# Side-chain choices in a minibinder against a DUF3168 protein

The target is a DUF3168 domain-containing protein from Pseudomonadota: MTESQIYSLIGDLAGGQVYPYVVPLNAQGEPSVSPPWVVFTVVSEVFGDTLCGPAEENSTLQIDVYSRTTDEARSIREQVATALESLQFTQLNKTNGYETDTGLYRATLEIQSQQ

The starting binder is a helical minibinder of 94 residues: ESFMEITVRLLKRLKSLLKKVGAEKFFDEVVRRARERASERMGSPTDLARKAIKSINKFAEDVSEENLKQVIDDFENLLAFFGDNIEEVLSLVN

Predicted structure:
Amino acid sequence: MTESQIYSLIGDLAGGQVYPYVVPLNAQGEPSVSPPWVVFTVVSEVFGDTLCGPAEENSTLQIDVYSRTTDEARSIREQVATALESLQFTQLNKTNGYETDTGLYRATLEIQSQQ
Amino acid sequence: ESFMEITVRLLKRLKSLLKKVGAEKFFDEVVRRARERASERMGSPTDLARKAIKSINKFAEDVSEENLKQVIDDFENLLAFFGDNIEEVLSLVN
């Protein structure tokens, strides 16, 4: 899976505030956009340095939704999960967080697939 | 600016700042700690970048043992995010 593929699926969520990896930050390290927003990270791992030729590639997609409320963050995370159903993922994990410095709630979705 | 590009830029700044204040050995310490992490860490890139920016800005304004410790911790976490790709990141810094 690629950043372009992911963006094509979720890019309209959170009012279009969807960014690869890092939300826009200013020099003070503060977000330069208002919540809600979504950031996503595509991580590729080589798996199976075993007896076969080219190793199977495992891909991890991490999506973080930020909002002023828990309810909104979780709602957008569900929209993300629905939008990504076509990726046929093998594993899905949900976690929650709170960033004390900004007062924002974070709803995280981690998706894994095997290629 | 990609997360790798942000990370490289912040690491270059850290190395330069540590050299200026005679604490260059702590750059090697950050690298060593990040390499020693056994488990893959799936932290938030936004949170990692924010913390590193804030701690390096604070250390640059107030060179103290407390602020140095915070910078080391935050940059260890930032660099450790890259796991097996740490060496690629470091090759762009050096």
């Amino acid at each position: 899976m690629t950043e372009s593929q992911i963006y094509s699926l979720i890019g309209d969520l959170a009012g279009g505030q969807v960014y690869p990896y890092v939300v826009p930050l200013n020099a003070q390290g503060e977000p330069s956009v208002s919540p809600p927003w979504v950031v996503f990270t595509v991580v590729s791992e080589v798996f199976g340095d075993t007896l076969c030729g080219p190793a199977e590639e495992n891909s991890t997609l991490q999506i973080d939704v930020y909002s002023r409320t828990t309810d909104e963050a979780r709602s957008i995370r569900e929209q993300v999960a629905t939008a990504l159903e076509s990726l046929q993922f093998t594993q899905l994990n949900k976690t929650n967080g709170y960033e004390t410095d900004t007062g924002l709630y974070r709803a995280t979705l981690e998706i894994q697939s095997q290629q | 600016e990609s997360f790798m590009e942000i990370t490289v830029r912040l690491l270059k700044r850290l190395k330069s700042l540590l050299k200026k204040v005679g604490a260059e050995k702590f750059f090697d310490e950050v690298v060593r700690r990040a390499r020693e992490r056994a488990s893959e860490r799936m932290g938030s890139p936004t949170d990692l970048a924010r913390k590193a920016i804030k701690s390096i800005n604070k250390f640059a304004e107030d060179v103290s043992e407390e602020n140095l410790k915070q910078v080391i911790d935050d940059f260890e976490n930032l660099l450790a995010f890259f796991g097996d790709n740490i060496e690629e990141v470091l090759s762009l810094v050096n």

The site combines a target loop, running from Tyr21 to Pro31, with neighboring strands that carry Tyr66, Glu99 and Arg106. The binder's third helix lies along this loop and reaches toward the strands, while its first helix meets target Tyr21 and Val22. All structures and binding effects described here are computed predictions, not measurements.

Each design makes one substitution in the baseline, meaning the best binder so far.

1. T46V is predicted to diminish binding sharply. Binder Thr46, in the third helix, hydrogen-bonds to the backbone of target Val23. Valine is nearly the same shape but has a methyl in place of the hydroxyl, and with it the binder cannot be placed reliably. The hydrogen bond is the likely missing piece.

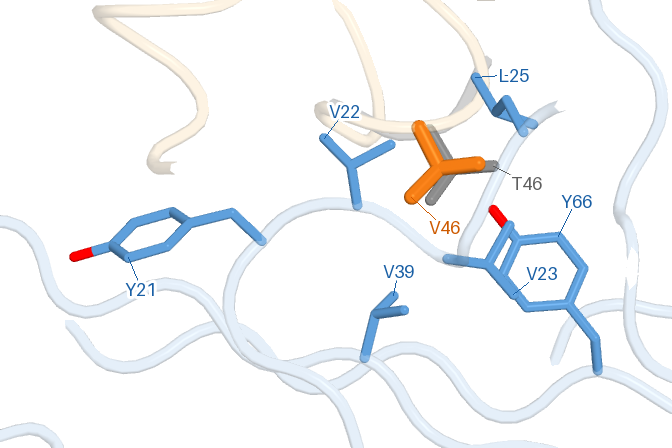
T46V overlaid on the baseline pose, with the old side chain in gray, the new one in orange and target residues, including Val22, Val23 and Tyr66, in blue. Only one of the repeated predictions is pictured each time, with dashes for its possible hydrogen bonds; the text counts only contacts that most of the models share.

2. T46L is also strongly disfavored by the calculation. Leucine offers more hydrophobic surface than valine, but its side chain is equally unable to bond to target Val23, and the pose is again uncertain. Extra bulk apparently cannot stand in for the hydroxyl.

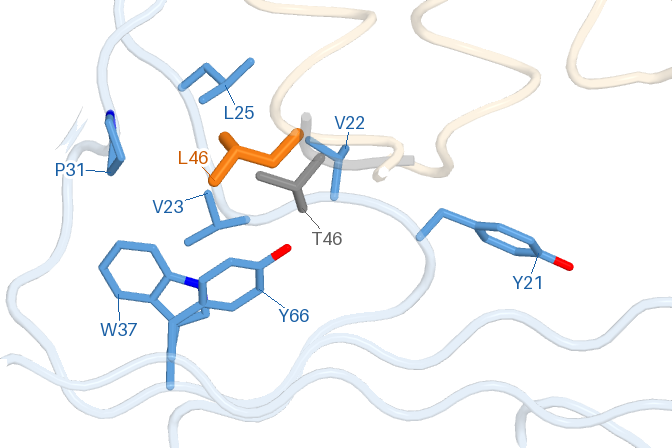
T46L among target Tyr21, Val22, Val23, Leu25 and Tyr66.

3. With F81R, computed binding goes down. Binder Phe81, in the fourth helix, only grazes target Thr41, and the arginine design has no dependable pose. So light a contact hardly explains the loss, though the ring may also support the binder's own packing.

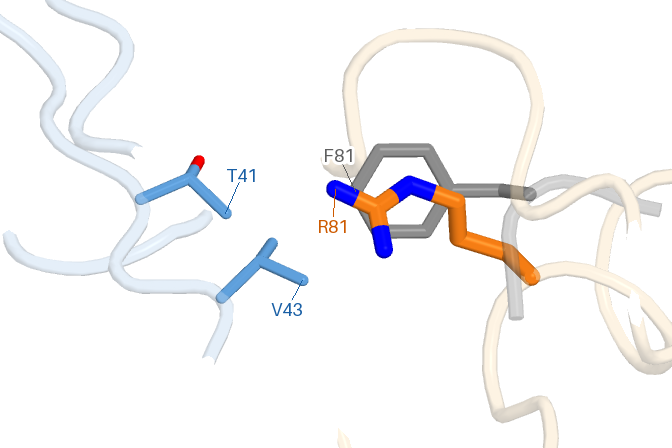
F81R beside target Thr41 and Val43.

4. I53A brings a large drop in predicted binding. Binder Ile53, in the third helix, rests against target Gly29, whereas the alanine design finds no convincing placement. Glycine leaves its backbone open to a large hydrophobic neighbor, and alanine is probably too short to cover it.

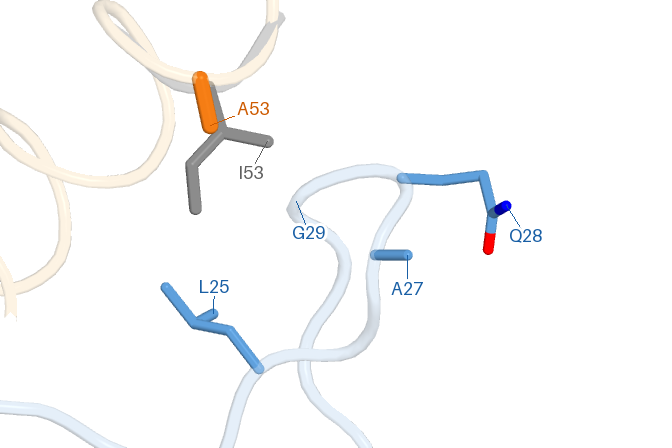
I53A overlaid on the baseline pose, with target Leu25, Ala27, Gln28 and Gly29.

5. R50K is predicted to diminish binding greatly. From the third helix, binder Arg50 lies against target Leu25, hydrogen-bonds to the Gly29 backbone and forms salt bridges with Glu30 and Glu99. Lysine keeps the charge, yet the complex becomes uncertain. This suggests a need for arginine's flat guanidinium group, which can engage several partners at once.

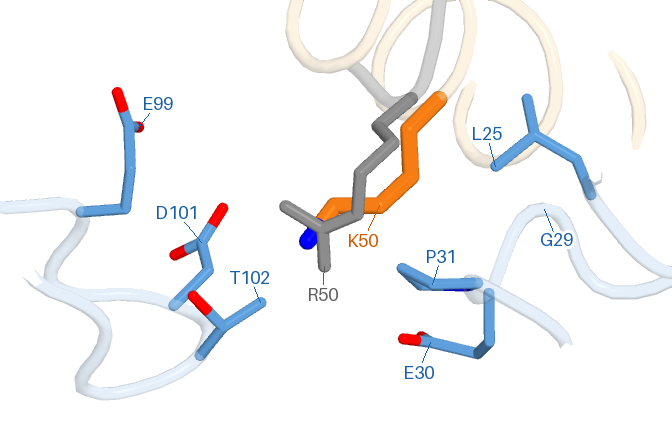
R50K with target Leu25, Gly29, Glu30, Glu99 and Asp101.

6. I6V is disfavored by the calculation. Binder Ile6, in the first helix, sits against target Val22. Valine is one carbon smaller and yields no trustworthy pose, perhaps because it underfills the space where this helix meets the target and the rest of the binder.

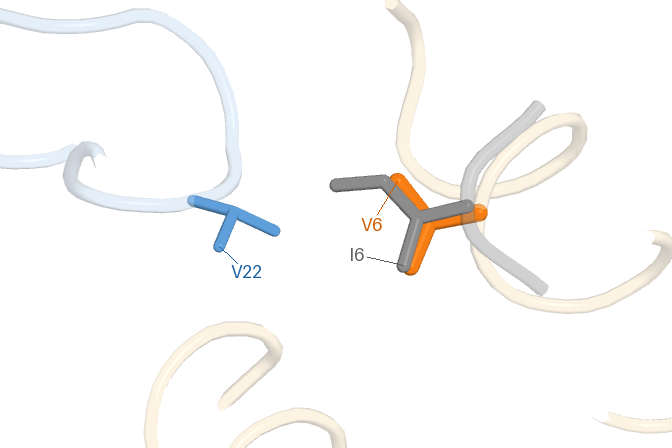
I6V next to target Val22.

7. I6L is predicted to boost binding strongly, and this design becomes the baseline. Binder Leu6 only brushes target Val22, which isoleucine contacted more fully, so direct contact does not explain the gain. Leucine keeps isoleucine's volume, moves the branch away from the backbone and is generally more at home in a helix, so the benefit may lie within the binder.

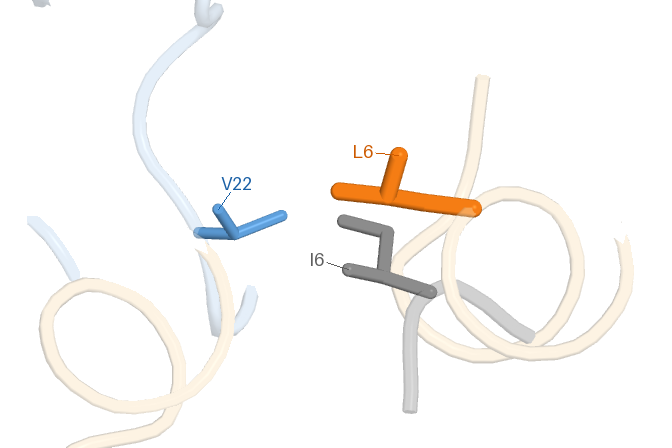
I6L next to target Val22.

8. R50V sends computed binding far below the new baseline. With Leu6 in place, binder Arg50 still engages target Leu25, Gly29 and Glu30, and pairs with Asp101 in place of Glu99. Valine has neither the reach nor the charge for that role, and its design has no reliable pose.

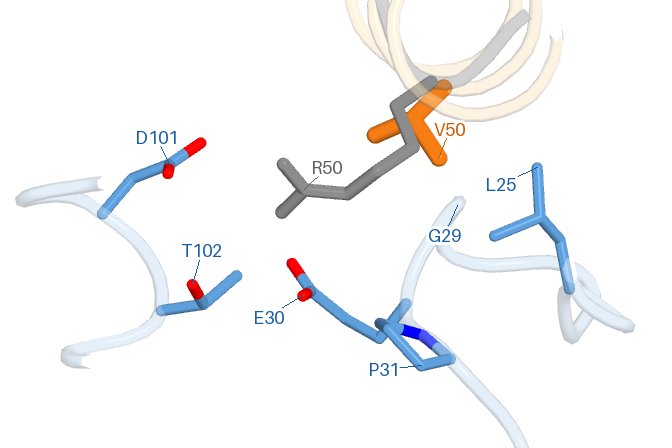
R50V overlaid on the baseline pose, with target Leu25, Gly29, Glu30 and Asp101.

9. P45F leaves predicted binding about the same, so proline stays. Binder Pro45 begins the third helix against target Tyr21, and phenylalanine reaches both Tyr21 and Val22. Elsewhere, binder Phe3 trades target Val22 for target Val46, binder Ser44 gains a hydrogen bond to target Tyr66, and binder Thr46 settles against target Val23. A busier interface is not necessarily a better one.

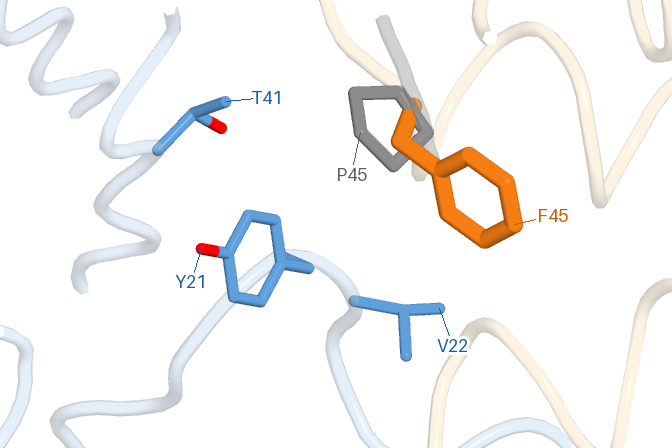
P45F with target Tyr21, Val22 and Thr41.

10. With S44R, computed binding goes up sharply, and the substitution joins I6L in the baseline. Binder Ser44, in the loop before the third helix, made only glancing contact with target Tyr66 in the previous baseline. Arginine stretches across the strands, lying against target Asp64 and Arg106, forming a salt bridge with Asp64 and hydrogen-bonding to Thr108. Binder Phe81 also closes onto target Thr41. These gains seem to outweigh any repulsion from target Arg106.

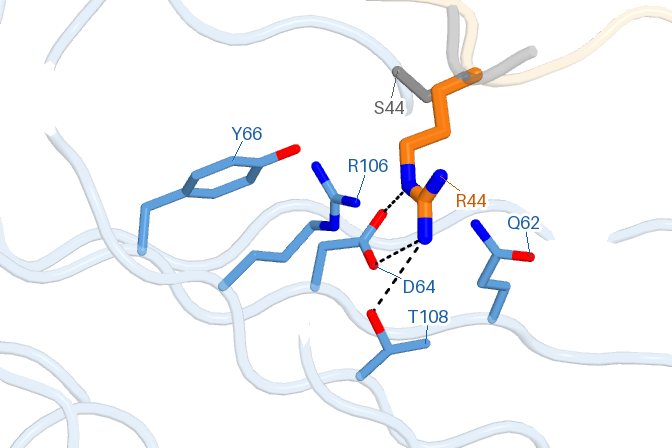
S44R with target Gln62, Asp64, Tyr66, Arg106 and Thr108.

11. A49S makes no appreciable difference to the calculation and is not kept. Binder Ala49, in the third helix, just skims target Val22 and Leu25, and serine does likewise. There appears to be room for a hydroxyl but no use for one.

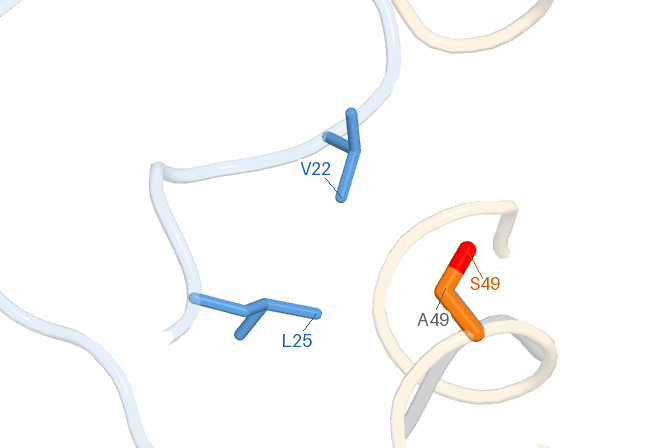
A49S near target Val22 and Leu25.

12. R44E is heavily disfavored by the calculation. Glutamate forms a salt bridge with target Arg106, but puts a negative charge beside Asp64, the former partner of binder Arg44. The pose shifts: binder Thr46 loses contact with target Val22, and binder Arg50 loses its bonds to target Gly29 and Glu30. Although this patch offers both charges, pairing with Asp64 seems to fit the rest of the interface better.

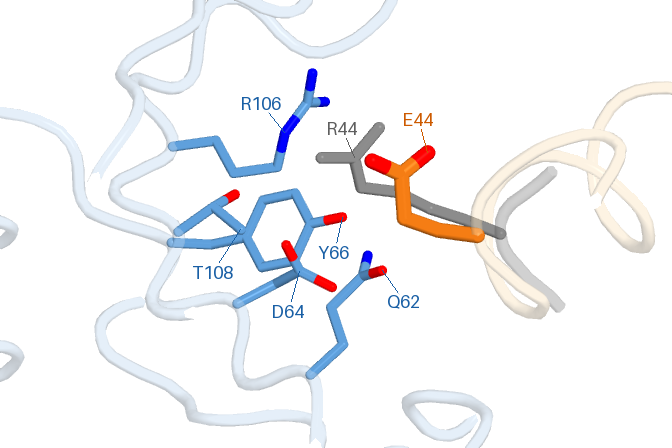
R44E with target Gln62, Asp64, Tyr66, Arg106 and Thr108.

13. With S91A, computed binding holds steady and the baseline stands. Position 91 is in the binder's fifth helix, where neither serine nor alanine makes lasting contact with the target.

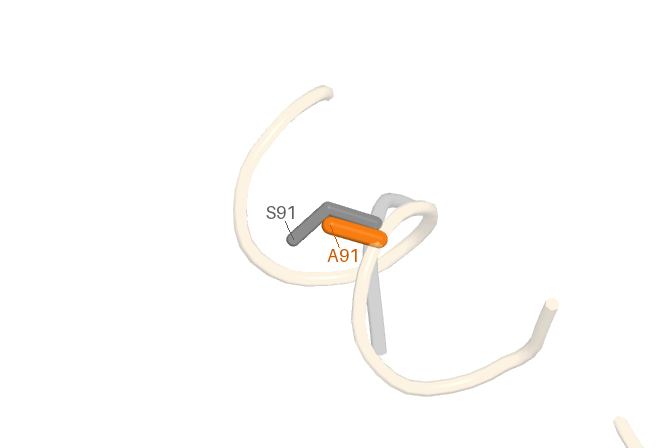
S91A, with no target residue near enough to show.

14. F3L is roughly neutral in the calculation and is not carried forward. Binder Phe3, in the first helix, leans on target Tyr21 and Val22, and leucine covers the same residues. The contact appears not to require an aromatic ring.

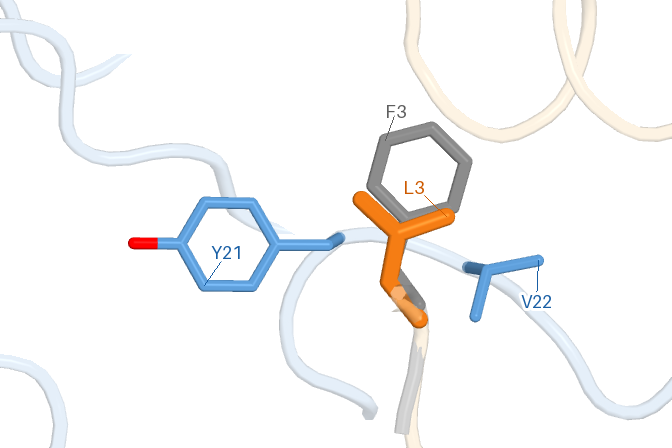
F3L beside target Tyr21 and Val22.

15. R41E leaves predicted binding essentially unchanged, and arginine stays. From a binder loop, Arg41 hydrogen-bonds to target Gln62 and forms a salt bridge with Glu110, while glutamate keeps no persistent contact. The contacts alone would suggest a loss. Perhaps these polar groups are about as well satisfied by water as by each other.

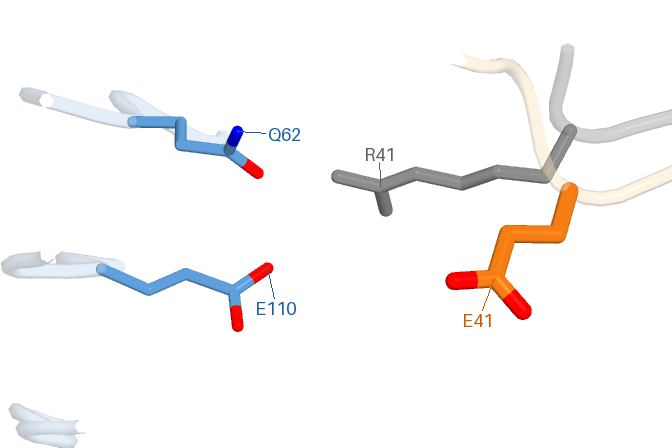
R41E with target Gln62 and Glu110.

16. R44H is predicted to diminish binding. Histidine hydrogen-bonds to target Gln62, Asp64 and Arg106 and nestles against Asp64, Arg106 and Thr108, but the salt bridge is gone. The backbone of binder Gly43 gains a hydrogen bond to target Gln62, and binder Thr46 gains contact with target Val23 and Tyr66, while binder Ile53 parts from target Gln28. Histidine is mostly uncharged, and its added contacts probably fall short of replacing the charge pair with Asp64.

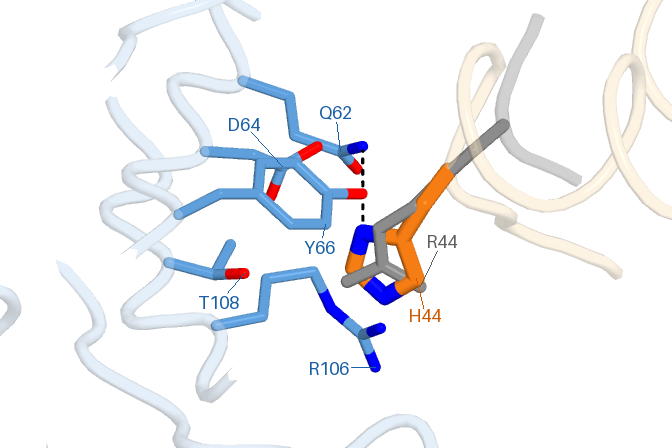
R44H with target Gln62, Asp64, Tyr66, Arg106 and Thr108.

17. With F3I, computed binding stays about level, so Phe3 remains. Isoleucine preserves the contacts with target Tyr21 and Val22, and binder Thr46 gains a backbone-to-backbone hydrogen bond with target Tyr21. As with leucine, a sizeable hydrophobic side chain seems to suffice.

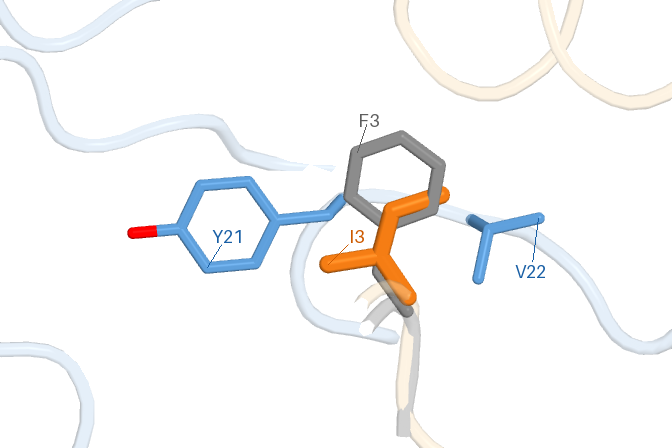
F3I beside target Tyr21 and Val22.

The best of the series is design 10, which carries I6L and S44R. Its interface is modelled with confidence, and its predicted binding is far above that of the starting binder.

Its sequence is: ESFMELTVRLLKRLKSLLKKVGAEKFFDEVVRRARERASERMGRPTDLARKAIKSINKFAEDVSEENLKQVIDDFENLLAFFGDNIEEVLSLVN

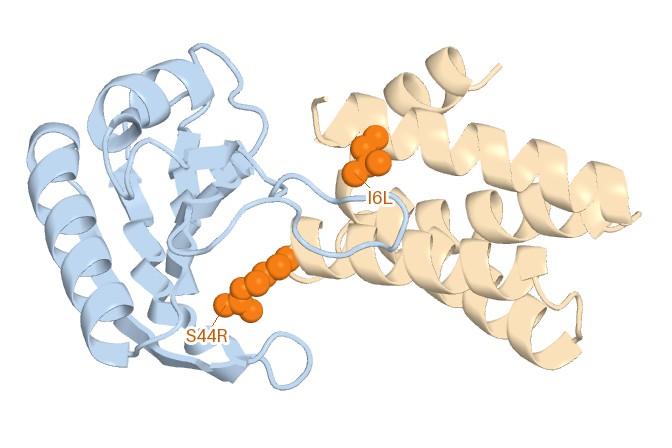
The final complex, with the target in pale blue, the binder in pale orange and the I6L and S44R side chains as orange spheres.

So what does this target want from a binder? Along the target loop, the predictions favor a helix that engages exposed backbone. Binder Thr46 supplies a small hydroxyl-bearing side chain by target Val23. Binder Arg50 bonds to the target's Gly29 backbone while pairing with Glu30 and Asp101, and binder Ile53 lays hydrophobic bulk over target Leu25, Gln28 and Gly29. Binder Lys54 and Asn57 also bond to this loop, at Glu30 and Ala27, but their importance is untested.

Over the strands, the predictions favor a long, positive side chain at binder position 44, with arginine reaching target Asp64 and Thr108. They also prefer leucine to isoleucine or valine at binder position 6, and phenylalanine to arginine at 81, for reasons the contacts leave open. Binder position 3 accepts phenylalanine, leucine or isoleucine, and positions 41, 45, 49 and 91 each tolerate the one alternative tried.

The binder substitutions to avoid, according to the predictions, are valine or leucine at 46, alanine at 53, lysine or valine at 50, and histidine or especially glutamate at 44.